Mutating a minibinder against a CheW-like domain

The target is a CheW-like domain-containing protein from Desulfuromonadales.

Target sequence: MEQLLTFCLGGELYGLEIAHIQEVVEAPPLYTIPRAPAAMPGALNFHGSILPVLDLAAFLDFAPGKRDARVLVLSPAVAHLALAVTALRGVVPFAPESLLPTREEQTRESCIRAVLTQGREMINLLDLKTLLGRLESL

Starting binder sequence: MKLKDDDIKPKLDAERKIDDKGNKYLEADVYAEDKDGEYKYLGTMELYFNNLKEMSKSLTEFFDKYLR

Folding the sequences together gives this model.
């Protein structure tokens, strides 16, 4: 059974496969880069490598709000990037067959490739391919 | 940006640019302001938002050269 790291963006619950995450870093200092895109609050030092940080809630046009002090460093096989979220939640198991895929047009607009229902909660599975493609158009 | 010397105040002067191939990037000139208010140029870096690996490399090289 595969695992998702779950988190909030605004008031909505999202998930990302654990396999795409290198590490969760607590309260890293951020180095500010003037005139960077508004969704890029800065960069962090991850074991000697400086990685840009993307504020996912800001990038996906959620209303301004809190930002969790913990930051998700993506696997370098995925991208040299770290993600900031509204609030980290936890790790949940899932079976791939339990995913309810979204329509392709909806995926492009929302960066959500599937939905998982767990108890009374709906988890929006983040589509990294779409996210990274949109980030490169900044 | 973290500083290791309280007598030096860094200032970044950055501008959004487009290269010959149409790629957008950020050209960042970095200065240190000493305690007398004089600026010393430290270097320039090019940060390409469409190439996160190269952006990370450029940031890392600058950090290692001027901020450690």
């Amino acid at each position: 059974m595969e695992q998702l790291l779950t988190f909030c963006l605004g008031g909505e619950l999202y998930g990302l496969e654990i396999a795409h995450i290198q590490e969760v870093v607590e309260a890293p200092p951020l180095y500010t880069i003037p005139r960077a895109p508004a969704a890029m609050p800065g960069a962090l030092n991850f074991h000697g490598s400086i990685l840009p940080v993307l504020d996912l809630a800001a990038f996906l046009d959620f209303a301004p709000g809190k930002r969790d002090a913990r930051v998700l460093v993506l696997s370098p096989a995925v991208a040299h990037l770290a993600l900031a979220v509204t609030a980290l939640r936890g790790v949940v198991p899932f079976a791939p067959e339990s995913l309810l895929p979204t329509r392709e047009e909806q995926t492009r607009e929302s960066c959500i490739r599937a939905v998982l229902t767990q108890g009374r909660e709906m988890i929006n599975l983040l589509d990294l391919k779409t996210l990274l493609g949109r980030l490169e158009s900044l | 940006m973290k500083l290791k010397d309280d007598d030096i105040k860094p200032k970044l002067d950055a501008e959004r640019k487009i290269d010959d191939k149409g790629n957008k990037y950020l050209e960042a000139d970095v200065y240190a302001e000493d305690k007398d208010g004089e600026y010393k140029y430290l270097g320039t870096m090019e940060l390409y938002f469409n190439n996160l690996k190269e952006m990370s490399k450029s940031l890392t090289e600058f950090f290692d050269k001027y901020l450690r």

All structures and outcomes described here are model predictions, not experimental measurements.

1. The first variant, A14S with L67Y, is predicted to bind more loosely than the starting design. Binder A14 rests against target P34 and hydrogen-bonds through its backbone to target R35. Serine keeps that bond and trades the packing for a hydrogen bond to the P34 backbone. Binder position 67 has no lasting target contact either way. These contacts do not explain the loss, and the start remains the working design.

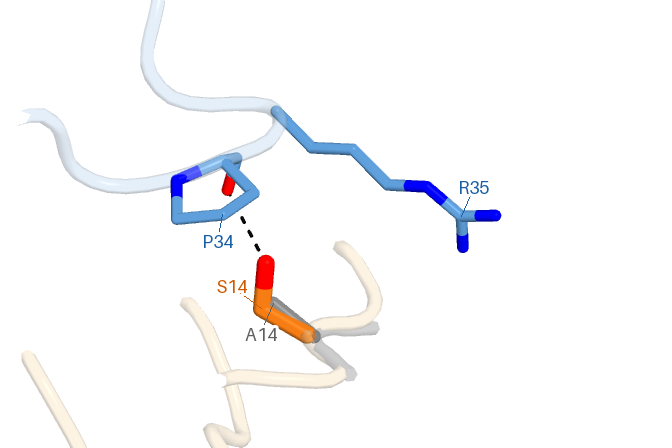
A14S beside target P34 and R35, with the old side chain gray, the new one orange and target residues blue. The close-ups each come from a single predicted structure, whose polar contacts are dashed; the text counts only contacts that most of the models share.

2. For A14H with T60V, the computed verdict is strongly destabilizing for binding. The binder can no longer be placed reliably. Histidine may crowd target P34, while valine lacks the hydroxyl with which binder T60, in the helix, bonds to the backbone of target I50. Either mutation could be responsible.

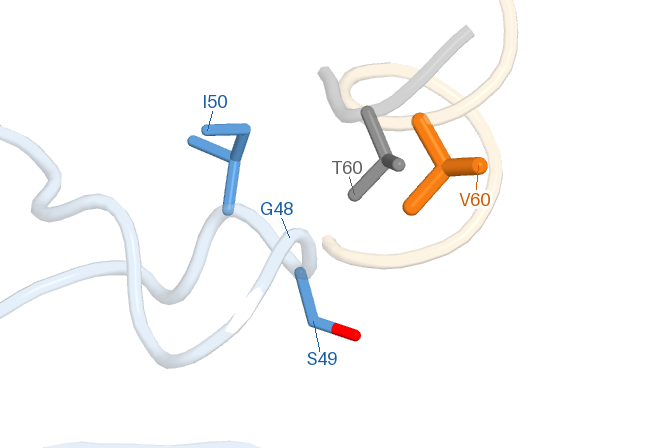
T60V near target G48, S49 and I50, with the variant laid onto the earlier design's pose.

3. If F49N and N50D are made, binding is expected to be much poorer. In this binder loop, F49 lies against target P37 and M40, and N50 against target E136. The variant has no trustworthy pose, but losing a hydrophobic ring and putting a negative charge near a glutamate are both plausible costs.

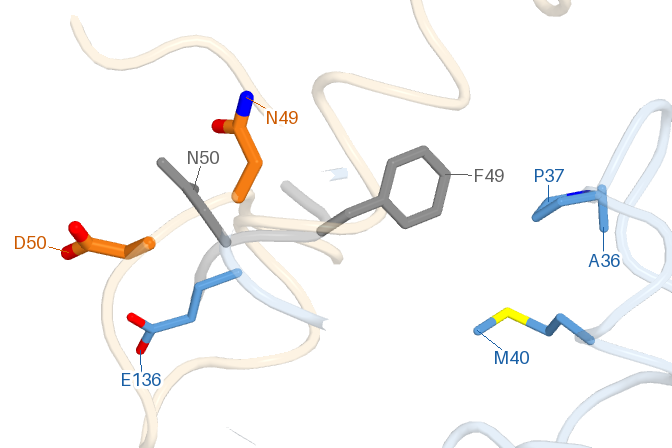
F49N and N50D with target A36, P37, M40 and E136.

4. A14I alone is flagged as probably looser than the working design. Alanine fits against target P34, whereas the isoleucine variant has an uncertain placement. This single mutation suggests that the binder's first strand has little room here for a larger, branched side chain.

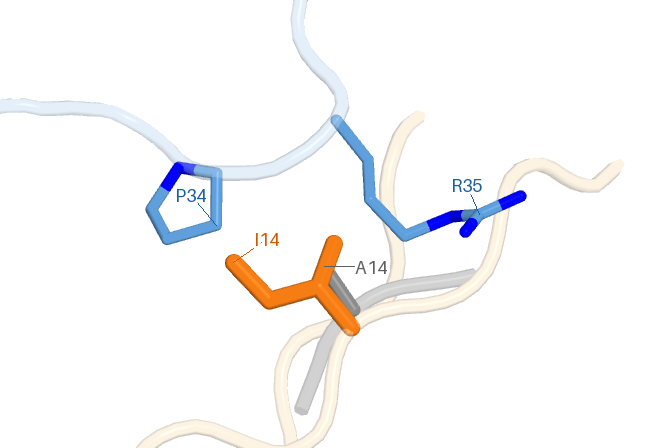
A14I beside target P34 and R35.

5. The next change is F49Y with M55F, and the predicted verdict is stabilizing for binding. Binder Y49 keeps the contact with target P37 and meets L138 in place of M40. In the binder helix, F55 retains target P52 and also reaches I33. Aromatic rings seem to suit this nonpolar surface, although the two contributions cannot be separated. Both mutations enter the working design.

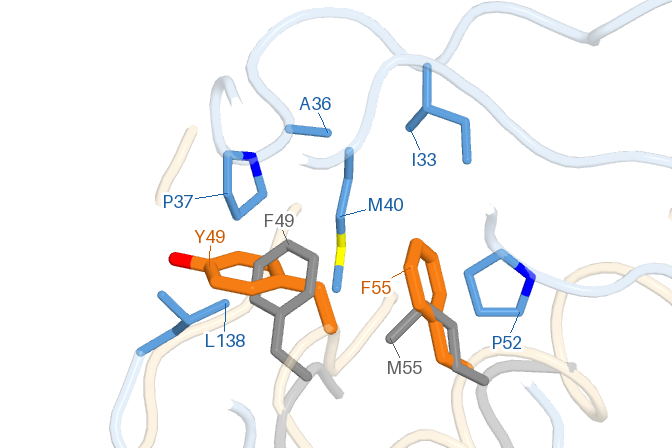
F49Y and M55F with target I33, A36, P37, M40, P52 and L138.

6. With L26K and L52K, binding is expected to be far poorer. Binder L26, on the second strand, leans on target R35 and A36, and binder L52, in the helix, on target L81. No dependable pose emerges for the variant. One lysine may be repelled by the arginine, and the other may bring a charge into a hydrophobic contact.

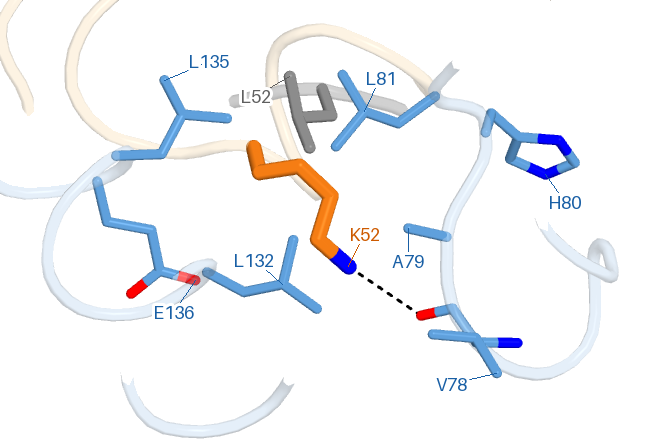
L52K among target V78, A79, H80, L81, L132, L135 and E136.

7. L12F is predicted to bind more tightly than the working design. On the binder's first strand, leucine contacts target P34, whereas phenylalanine contacts I33, and the pose shifts. Binder D5 and I8 gain backbone hydrogen bonds to target N45, and I8 settles against target I50. Some contacts go, including binder A14 with target P34 and binder N50 with target E136. The benefit may therefore come from reseating the binder as well as from the ring itself. L12F is carried forward.

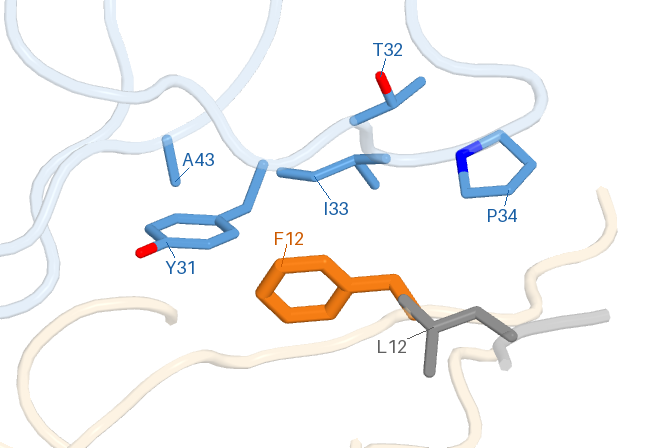
L12F with target Y31, T32, I33, P34 and A43.

8. For F12H with S56Y, the modelled verdict is strongly destabilizing for binding. The more polar histidine loses target I33, while binder position 56, in the helix, moves from target P52 to L51 and H80. The binder shifts and gives up its bonds to target N45. A new salt bridge from binder D13 to target R35 apparently cannot compensate.

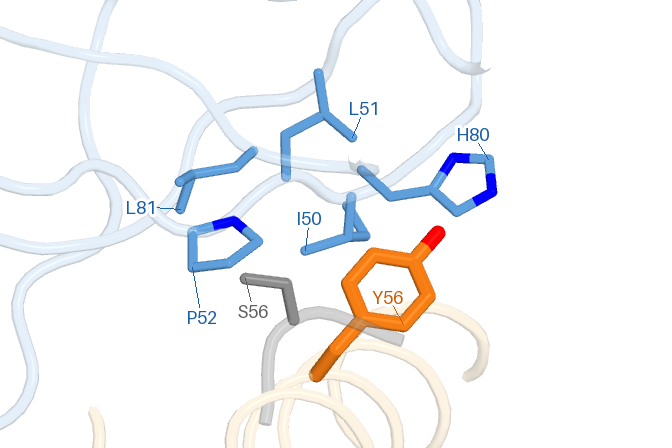
S56Y with target I50, L51, P52, H80 and L81.

9. If N51M and L52N are made, binding is predicted to be much poorer. Binder L52 now nestles among target L54, L81, L132 and L135, with a main-chain hydrogen bond to L132. Asparagine, similar in size but polar, only grazes target H80. Leaving that leucine cluster is a likely cost, though binder position 51 also loses its contact with target G133.

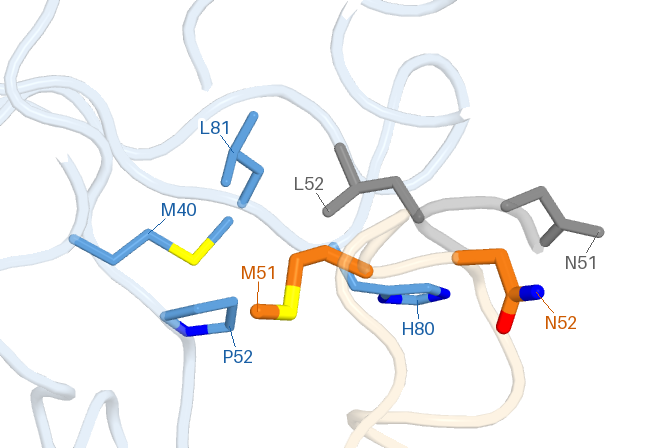
L52N and N51M near target M40, P52, H80 and L81, with the old binder laid onto the new pose.

10. A14W with N51K is predicted to be far looser than the working design. Binder A14 lightly brushes target P34 and R35, and binder N51 sits against target G133. The variant's position is too uncertain to read new contacts. Tryptophan may be too large, as isoleucine seems to be, but the lysine could also contribute.

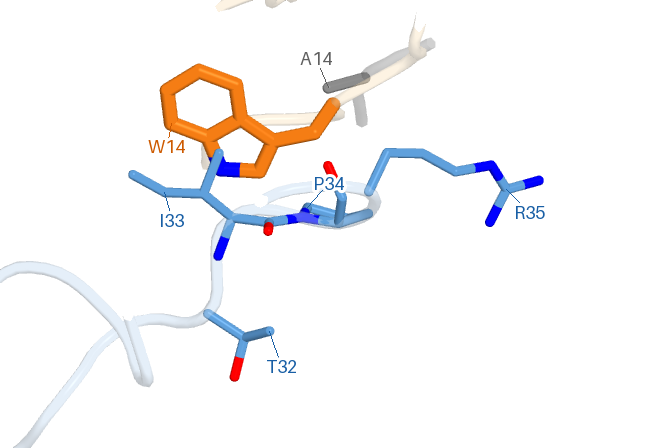
A14W near target T32, I33, P34 and R35, with the variant laid onto the earlier design's pose.

11. For D5N, the computed verdict is about neutral for binding. In this binder loop, both residues lie against target G48 and bond to target N45 through the backbone, which may be why the charge matters little. Binder L67 loses a contact with target G48 at no evident cost. The working design keeps D5.

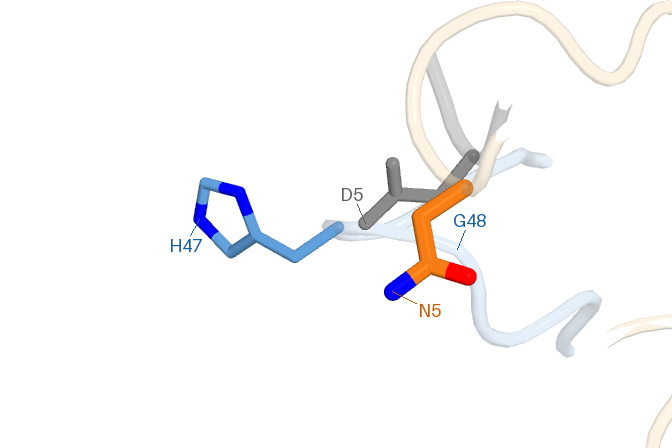
D5N beside target H47 and G48.

12. With F12Q and L59M, binding is expected to be much poorer. Glutamine does not maintain the ring's contact with target I33, binder position 59 in the helix moves from target P52 to I50, and the binder adopts a different pose. As with F12H, a polar residue at position 12 is a suspect, but neither variant tests it alone.

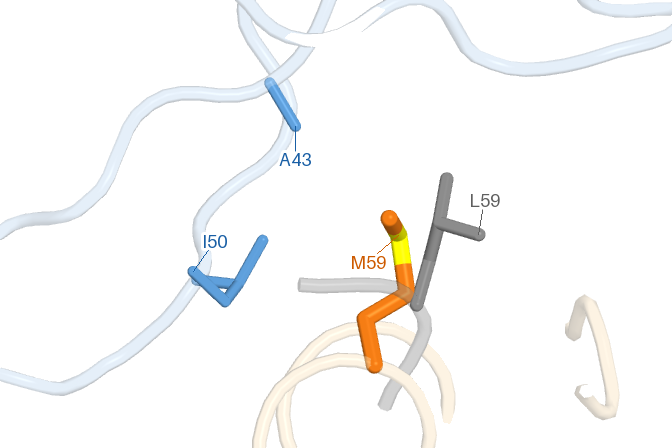
L59M near target A43 and I50, with the old binder laid onto the new pose.

13. D6T with P10Q is predicted to bind far more loosely. Binder D6 only skims target N45, but binder P10 fits against target Y31 and I50. Neither replacement holds a steady contact, and the shifted binder loses the bonds from its D5 and I8 to target N45. Proline's rigid, nonpolar ring may help hold this stretch in place.

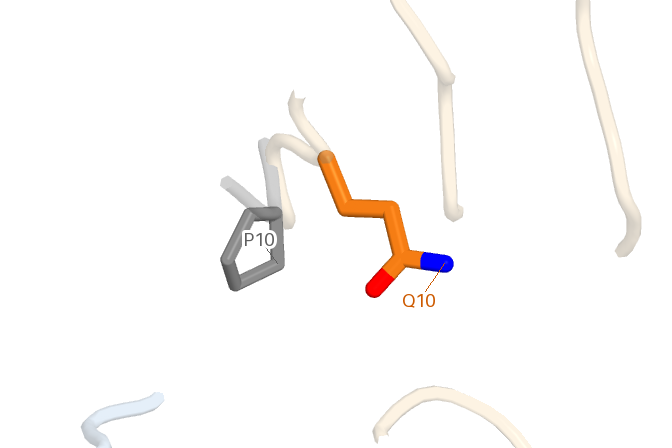
P10Q with the old binder laid onto the new pose and no target residue near enough to draw.

14. The change D6G with A14I is modelled as strongly destabilizing for binding. Binder position 6 still only skims target N45, while I14 makes fuller contact with target P34 and R35 than alanine does. The contacts alone do not explain the loss. Isoleucine may fit only with strain, and glycine may make the binder loop too flexible.

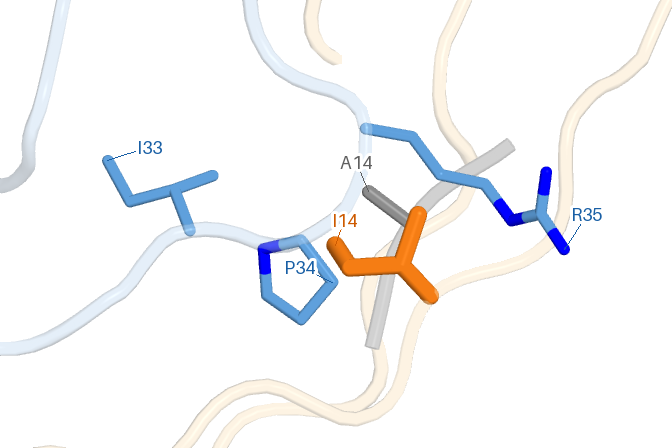
A14I with target I33, P34 and R35.

15. If E15K and F55L are made, predicted binding is poorer. Binder L55 keeps target M40 and P52 but loses L135, perhaps because it is shorter than phenylalanine. Binder position 15 has only marginal contact with target R35 either way, though lysine puts like charges near each other. Elsewhere, binder T60 loses its bond to the target I50 backbone.

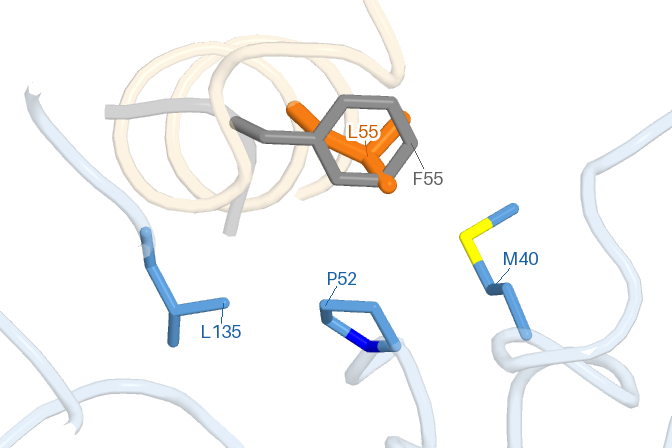
F55L with target M40, P52 and L135.

16. K9L with L59Y is expected to be far looser than the working design. Binder position 9 loses target Y31. Binder Y59 leaves target P52 for I50 and hydrogen-bonds to the target T32 backbone. The pose shifts and the bonds to target N45 disappear, so the larger side chain may be accommodated at the expense of the binder's N-terminal contacts.

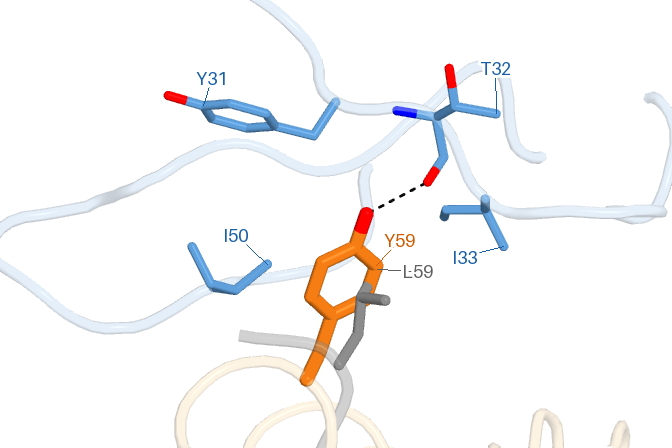
L59Y near target Y31, T32, I33 and I50, with the old binder laid onto the new pose.

17. For R16M, the predicted verdict is destabilizing for binding. Binder R16, on the first strand, lies along target R35 and hydrogen-bonds to its backbone. Methionine is also long, but its side chain cannot donate that bond, and it scarcely reaches R35. The arginine's polar tip thus appears useful even beside another arginine.

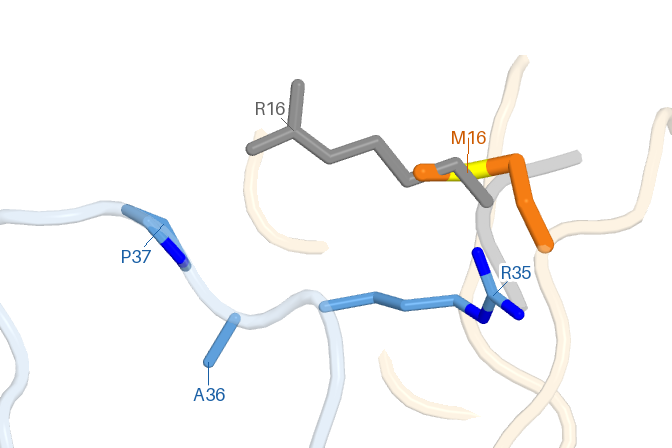
R16M with target R35, A36 and P37.

18. If A14S and K53L are made, binding is expected to be better, and both join the working design. Binder S14 turns a glancing contact into hydrogen bonds with target P34 and R35. Binder K53 offers a main-chain bond to target L132, whereas leucine presses against L132, L135 and E136 on the target helix, a plausible hydrophobic gain. Binder N50 also gains a main-chain bond to target L138. Serine makes the same bonds in the first variant, which fares worse, so the partner mutation or the altered pose may make the difference.

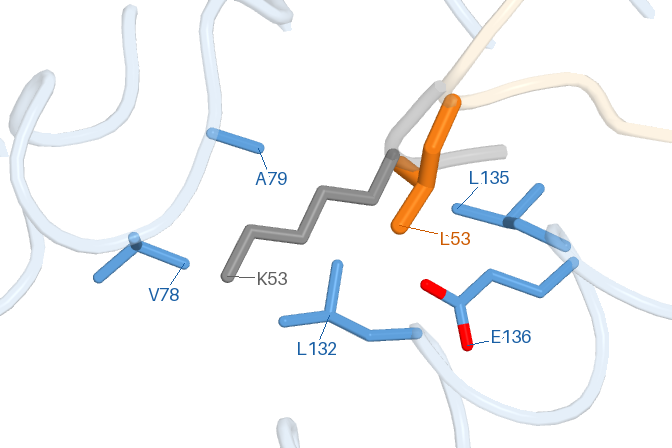
K53L with target V78, A79, L132, L135 and E136.

The best design overall carries L12F, A14S, F49Y, K53L and M55F. It is predicted to bind far better than the start, and its interface is modelled with confidence.

Final binder sequence: MKLKDDDIKPKFDSERKIDDKGNKYLEADVYAEDKDGEYKYLGTMELYYNNLLEFSKSLTEFFDKYLR

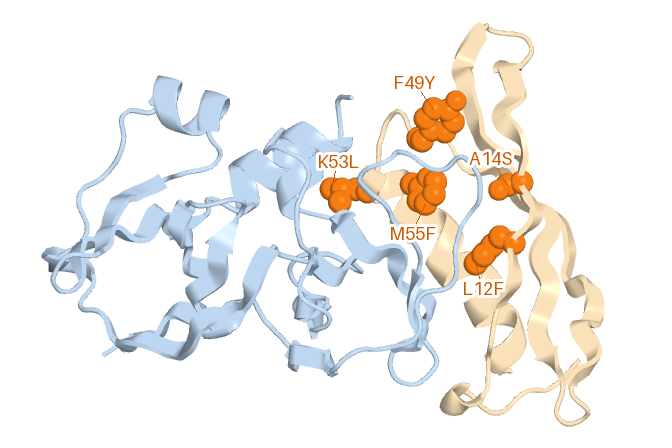
The whole final complex, with the target pale blue, the binder pale orange and side chains that differ from the start as orange spheres.

The predictions favor a binder whose helix presents a hydrophobic face to this target. Binder L52 and L53 cover the area around target L135, while binder F55, L59 and F63 together cover target I33, M40, I50 and P52. Leucine suits binder positions 52, 53 and 59, and aromatic rings suit position 55 and loop position 49, beside target P37. Most of this evidence comes from paired mutations.

Along the target loop from Y31 to R35, the predictions favor binder P10 and F12 for packing, a small residue at position 14, and R16 for a hydrogen bond to the target backbone. Single mutations support the choices at 12, 14 and 16. The favored pose also keeps binder I8 against target I50, with its backbone bonded to target N45.

The predictions disfavor bulk at binder position 14 and, less certainly, tyrosine at 56 or 59. Variants that put polar or charged side chains in place of the nonpolar packing at binder positions 10, 12, 26, 49 or 52 also fare poorly. New contacts alone are no assurance of better predicted binding, especially when they displace established ones.